The binder covers a patch of Spore-associated protein A built from beta strands and neighbouring loops, where aromatic side chains lie among charged ones.

Target sequence: MRRTLATTAALALSFTGLSMATAPGAFAAPEAAAEYGCPGTLIDTYNTPATGEVWAQLRLYYSSANGGTNCAVLLAKKYYGTTHYMEVGINISGSSNNKLDYGAYKYYAGPVSVTSTNGHCIDLSGAEDNGGVWAGRSLNRVHCG

Starting binder, a helical miniprotein of 90 residues: MSLIEEVQEALEELKEVFDNGASFQTFLNAYRKIARLLIRYLVENGIDAEKYGEFYLKGDELASMSDEEIEEFLDRLSELVEKLAEEDAQ

A model of the two together, with the target as the first chain:
């Protein structure tokens, strides 16, 4: 996995099993998120593209930290495990302050996050390109609260 | 038009966007197009696209760069694209 050699279970799990404090083992599992580096709880998913064959799943996480943190990843489905272009983006609606990740990935893009989101809507995007075929999705003004 | 020529054209567009002082979002969209086309070129030609990660700068990285840092980056990107275009012609 791109960010996981940590990957593996190996780095995060097997090595310590410490149910509590002990992690002198040098890993810090983010208790709240665990998945793909996003803190908080999974609150929504969006198939990408919106209709037809699913290429990827856009996942949105929320944590109450920092005035409300929204965090997104794009999880590969159709081309999982094959290096291809992936991108994922998030911003507070109306803001030009985009948080965007993209690159040559096998498994997922992200995490990307914005803070101070309570009381605001967010915009999300995700897309893949493989072999010159583009599959994308954008959501505007979602999760307004 | 060949894929490498599409990359070259997109790079010229990005330089124009930068020189014309377009908004950061406009610059980022133009730059992302290059990253997408470059990755496709590398993958289609059997080149390990993951090794070129320095050329897929993210929005936060770009937003933190001065104009001079962006110019230096565009020069390095141009050198890479020129090298790839020369190899493509072989």
């Amino acid at each position: 996995m791109r960010r996981t050699l940590a990957t593996t279970a190996a780095l995060a799990l097997s090595f310590t099993g410490l149910s509590m404090a002990t992690a002198p083992g040098a890993f810090a599992a983010p208790e709240a998120a665990a998945e793909y580096g996003c803190p908080g709880t999974l609150i929504d998913t969006y198939n990408t593209p919106a209709t037809g064959e699913v290429w990827a799943q856009l996942r949105l996480y929320y944590s109450s930290a920092n005035g409300g943190t929204n965090c997104a990843v794009l999880l590969a489905k159709k081309y999982y495990g094959t290096t291809h272009y992936m991108e994922v983006g998030i911003n507070i609606s109306g803001s030009s302050n985009n948080k965007l990740d993209y690159g040559a990935y096998k498994y997922y893009a992200g995490p990307v996050s914005v803070t101070s989101t309570n009381g605001h809507c967010i915009d999300l995007s995700g897309a893949e390109d493989n072999g010159g075929v583009w599959a994308g999705r954008s959501l505007n003004r979602v999760h307004c609260g | 038009m060949s894929l490498i020529e599409e990359v070259q054209e997109a790079l010229e567009e990005l330089k124009e966007v930068f020189d014309n002082g377009a908004s950061f979002q406009t610059f980022l969209n133009a730059y992302r197009k290059i990253a997408r086309l470059l990755i496709r070129y590398l993958v289609e030609n059997g080149i390990d696209a993951e090794k070129y990660g320095e050329f897929y700068l993210k929005g936060d990285e770009l937003a933190s760069m001065s104009d001079e840092e962006i110019e230096e980056f565009l020069d390095r990107l141009s050198e890479l694209v020129e090298k790839l275009a020369e190899e493509d012609a072989q």

All structures and outcomes here are computed rather than measured, with each substitution judged from a predicted interface. Every step alters the template, meaning the best binder so far.

## Step 1

What do R32D, R36P and E50H do together?

Result: Predicted binding is greatly reduced. In the template, Arg32 and Arg36 on helix 2 form salt bridges with target Glu87 and Asp129, while binder Glu50 hydrogen-bonds to target Thr83. The variant cannot be placed reliably; charge reversal and a helix-breaking proline are plausible causes.

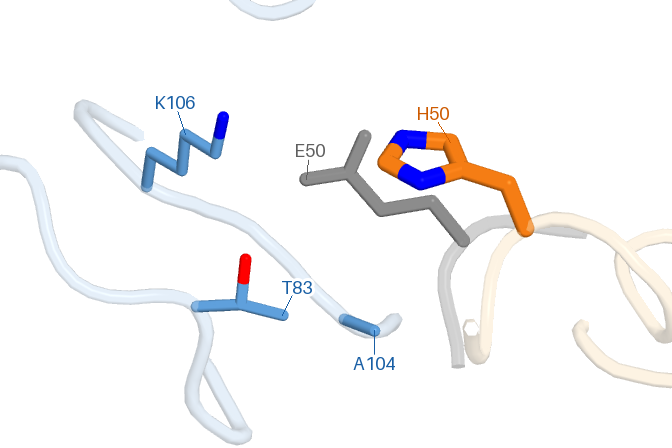
E50H laid onto the template's pose, with the old side chain gray, the new one orange, and target Thr83, Ala104 and Lys106 blue. Only one of the repeated predictions is pictured each time, with dashes for its possible hydrogen bonds; only those that persist from model to model count as bonds in the text.

## Step 2

How does helix 2 respond to Y31F, R32G and R40M?

Result: There is a large predicted loss, with no dependable pose. Binder Tyr31 ordinarily rests against target Tyr102, and binder Arg40 against target Gly132. Glycine removes the salt-bridging side chain at 32 and may loosen the helix, though its share is not isolated.

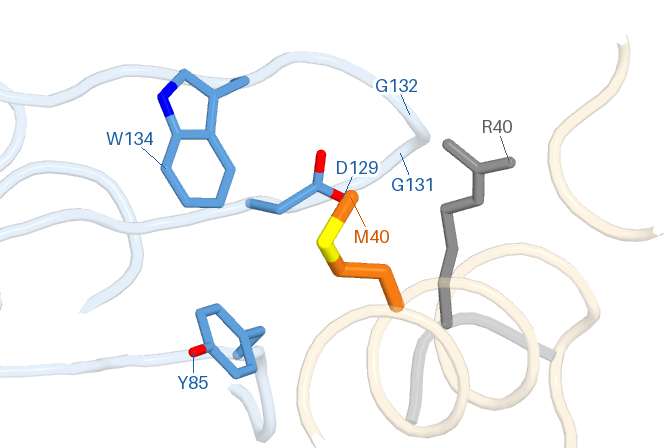
R40M near target Tyr85, Asp129, Gly132 and Trp134.

## Step 3

What follows from Q25N, I39M and L57V?

Result: The variant is predicted to bind far worse. In the template, Gln25 has no steady contact, Ile39 lies against target Tyr85, Gly103 and Ala104, and the binder's Leu57 backbone hydrogen-bonds to target Tyr102. Methionine may fit poorly or valine may strain the loop, but no reliable pose settles this.

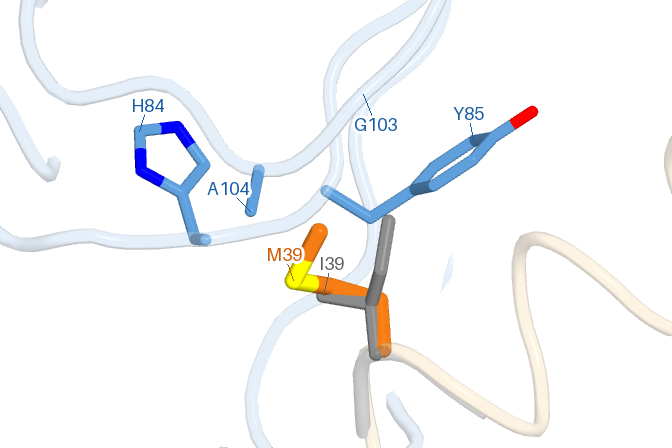
I39M laid onto the template's pose, beside target Tyr85, Gly103 and Ala104.

## Step 4

How do Q25D, R32K and K58E fare?

Result: The predicted effect is strongly negative, and the placement uncertain. Lys58, in the binder's loop, normally pairs with target Asp101, which glutamate would probably repel. Lysine at 32 may also reach target Glu87 less well than arginine.

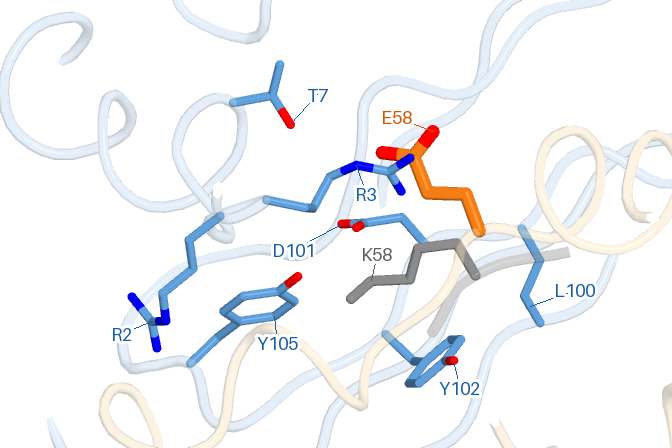
K58E near target Arg2, Asp101 and Tyr102.

## Step 5

What does Y56M do in the binder's loop?

Result: Predicted binding is reduced. The tyrosine covers target Gly103 and Ala104, whereas methionine finds no lasting contact, and binder Glu50 loses its hydrogen bond to target Thr83. A flat ring of this size may suit these small residues better than a flexible chain.

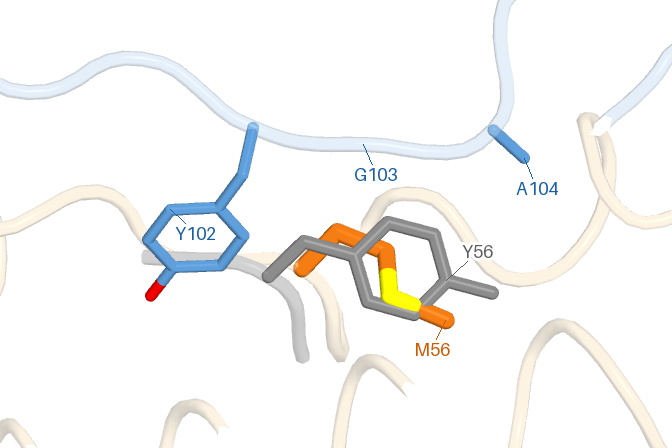
Y56M beside target Tyr102, Gly103 and Ala104.

## Step 6

Does E6K on helix 1 make a difference?

Result: Predicted binding is essentially unchanged, and the template stays. Neither side chain steadily touches the target, which probably explains why the charge reversal is tolerated.

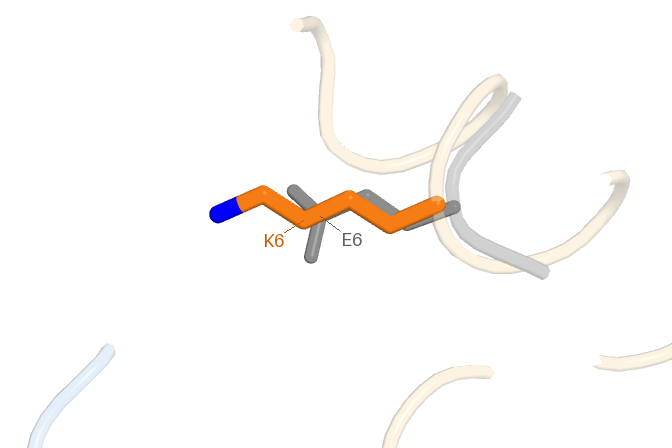
E6K, with no target residue close enough to draw.

## Step 7

What happens with R36A alone?

Result: A large predicted loss follows, leaving no trustworthy pose. Arginine lies against target Tyr85 and Trp134 while pairing with Asp129. Alanine favors helices, so the missing reach and charge are likelier causes than a damaged fold.

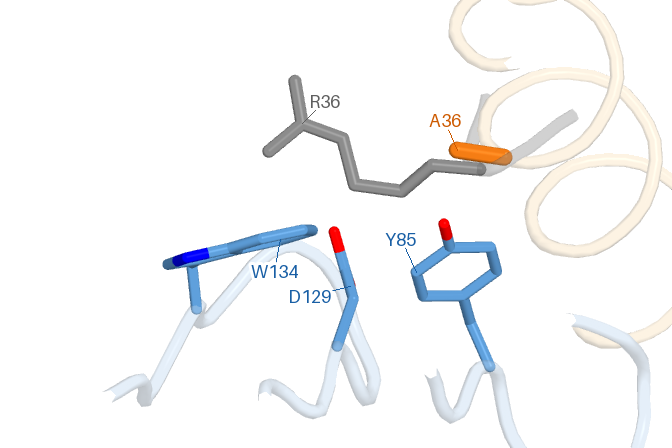
R36A beside target Tyr85, Asp129 and Trp134.

## Step 8

What is the effect of Y31A, R32E and K58I?

Result: Predicted binding is sharply reduced. The complex cannot be modelled confidently, but the substitutions remove a ring touching target Tyr102 and the positive partners of target Glu87 and Asp101. Any of these could contribute.

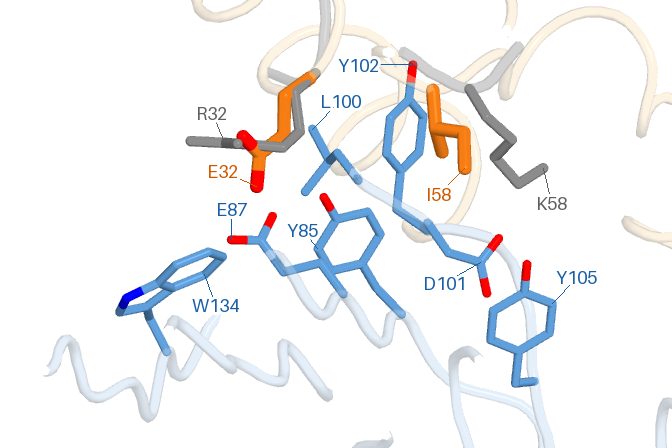
R32E and K58I laid onto the template's pose, near target Glu87, Asp101 and Tyr102.

## Step 9

How does R32F fare by itself?

Result: It is predicted to bind worse. Phenylalanine keeps arginine's contacts with target Leu100 and Tyr102 but cannot form the salt bridge to Glu87. The pose shifts, trading contacts elsewhere, which suggests that nonpolar bulk does only part of arginine's job.

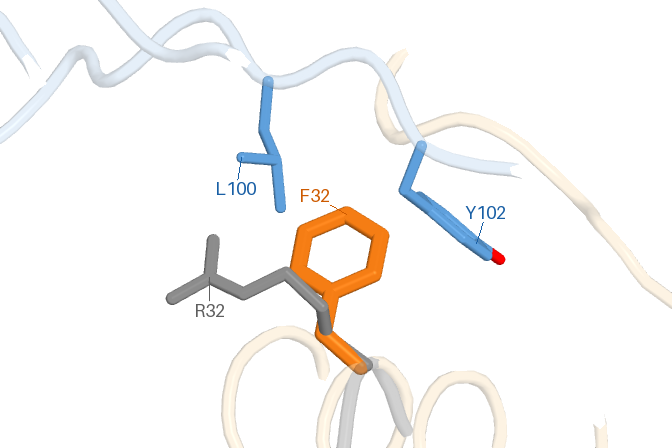
R32F beside target Leu100 and Tyr102, with the old binder laid onto the new pose.

## Step 10

What comes of A35Q, I39L and D60F?

Result: The predicted loss is large, and no pose is dependable. Binder Ala35 sits against target Tyr102, where glutamine may be too big. Leucine changes the branching that meets target Tyr85, and phenylalanine removes an acid near target Lys99. Their effects cannot be separated.

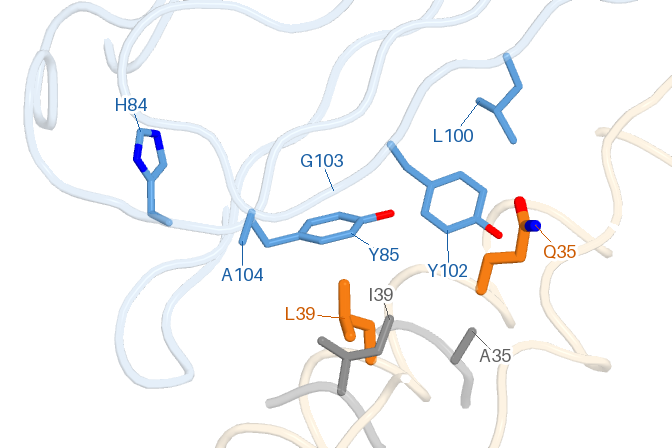
I39L and A35Q near target Tyr85, Tyr102, Gly103 and Ala104.

## Step 11

What do D48P, L57K and L62F bring?

Result: Predicted binding is greatly improved, and this becomes the template. Position 57 keeps its backbone hydrogen bond to target Tyr102, while neither Pro48 in a loop nor Phe62 on helix 4 of the binder steadily meets the target. Elsewhere, binder Val43 now settles against target Thr83. Proline may stiffen its loop, but the contacts explain little, and no single substitution can take the credit.

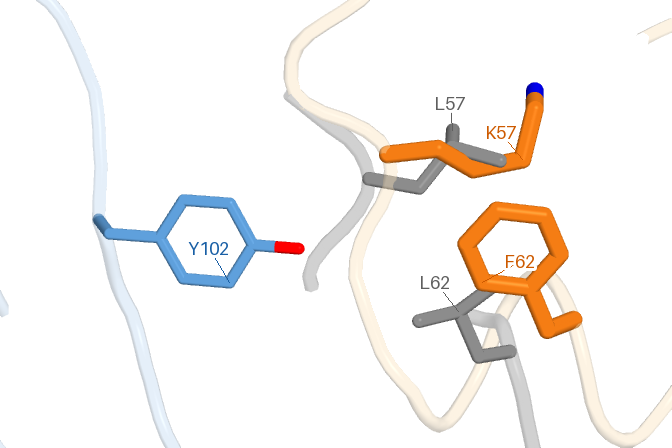
L57K and L62F with target Tyr102.

## Step 12

How does this template respond to R32H, R40M and Y56W?

Result: It is predicted to bind much worse. Binder His32 lacks the salt bridge to target Glu87. Methionine at 40 meets target Tyr85 and Asp129 instead of Gly132, and tryptophan at 56 only grazes target Tyr102. In the shifted pose, binder Arg36 also loses its bridge to target Asp129, so lost charge pairing is a likely contributor.

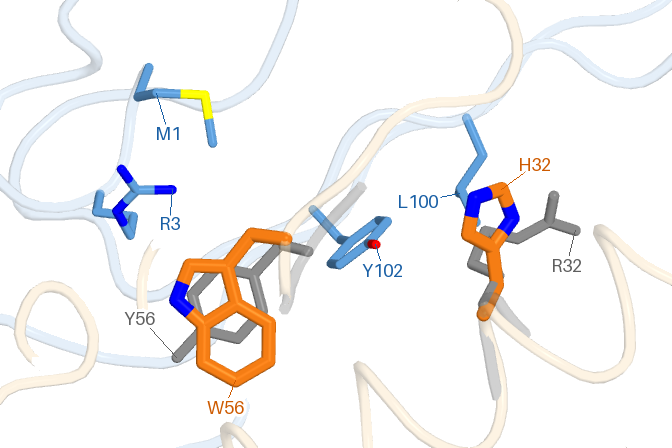
R32H and Y56W near target Leu100 and Tyr102, with the old binder laid onto the new pose.

## Step 13

What about R36K, R40E and A49R?

Result: The predicted effect is strongly negative, with no reliable placement. Lysine lacks arginine's flat, multi-donor head, glutamate adds negative charge near target Asp129, and arginine at 49 may crowd target Thr83 and Ala104, which alanine only brushes. Each is a possible cause.

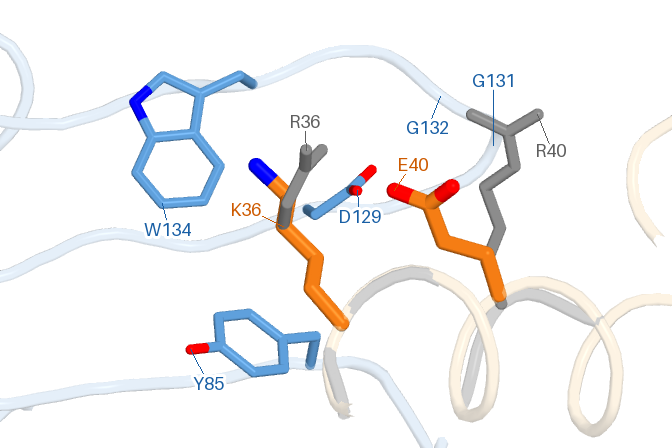
R36K and R40E laid onto the template's pose, near target Tyr85, Asp129 and Trp134.

## Step 14

What does V43E do on helix 2?

Result: Predicted binding falls steeply. Valine nestles against target Thr83, whereas the variant has no convincing pose. A longer, charged side chain is probably costly to bury there.

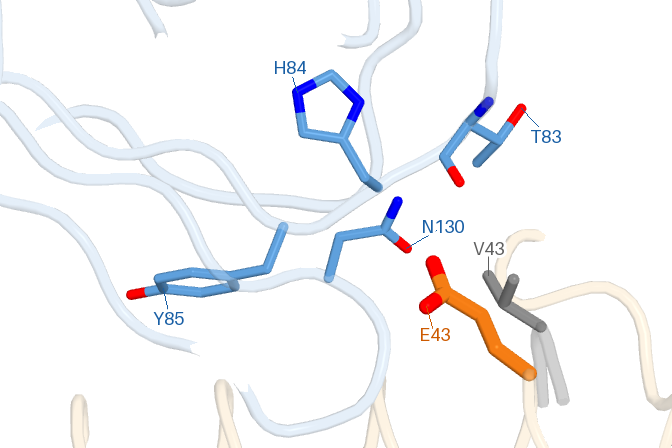
V43E near target Thr83, His84 and Tyr85.

## Step 15

How does Y31M fare?

Result: It brings a predicted gain and is carried forward. The template's tyrosine and the new methionine both only skim target Tyr102, so the contacts do not explain the improvement.

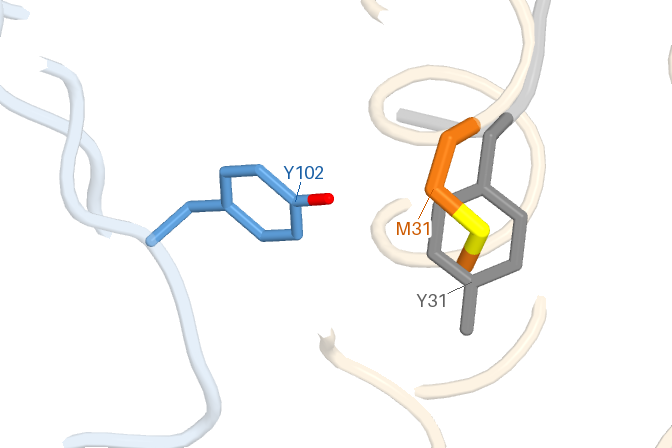
Y31M beside target Tyr102.

## Step 16

What follows from V43S?

Result: Predicted binding is reduced. Serine scarcely reaches target Thr83, although binder Glu50 now touches it, and binder Tyr56 loses its contact with target Tyr102. Together with V43E, this suggests that position 43 prefers a compact nonpolar side chain.

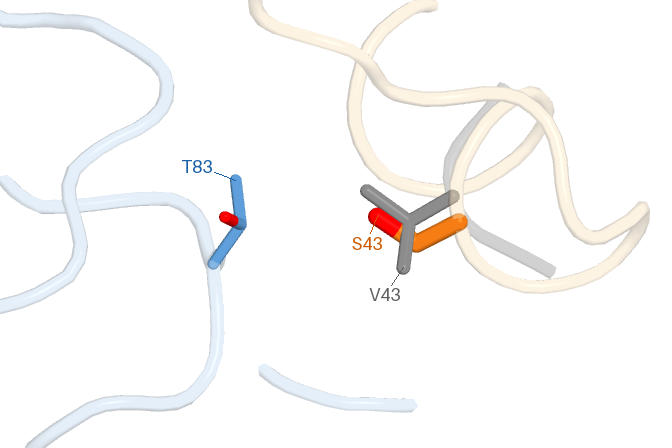
V43S beside target Thr83.

## What the predictions favor

The best design carries Y31M, D48P, L57K and L62F, and is predicted to bind far better than the start, with a confidently modelled interface.

Final binder: MSLIEEVQEALEELKEVFDNGASFQTFLNAMRKIARLLIRYLVENGIPAEKYGEFYKKGDEFASMSDEEIEEFLDRLSELVEKLAEEDAQ

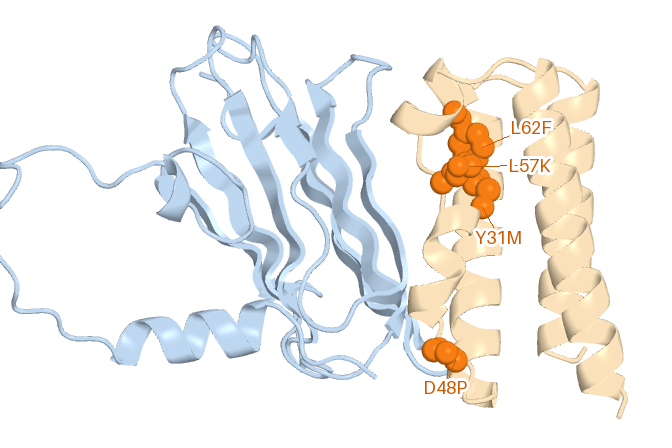
The final complex, with the target pale blue, the binder pale orange and side chains that differ from the start as orange spheres.

The predictions favor positive side chains facing the target's acids: binder Arg32 with target Glu87, Arg36 with Asp129, and Lys58 with Asp101. Each also lies against an aromatic ring. Single substitutions support both arginines, while the case for Lys58 rests on contacts and combined changes. Binder Asp60 adds a salt bridge to target Lys99.

Around these pairs, the models favor close-fitting binder residues: Ala35 and Tyr56 against target Tyr102, Ile39 against target Tyr85, and Val43 against target Thr83. The binder's loop at 57 and 58 adds hydrogen bonds to target Tyr102.

They disfavor stripping the charge from binder positions 32 or 36, swapping the ring at 56 for methionine, or making 43 polar. Both predicted gains leave the central side chains intact and come from positions whose side chains have little or no contact with the target.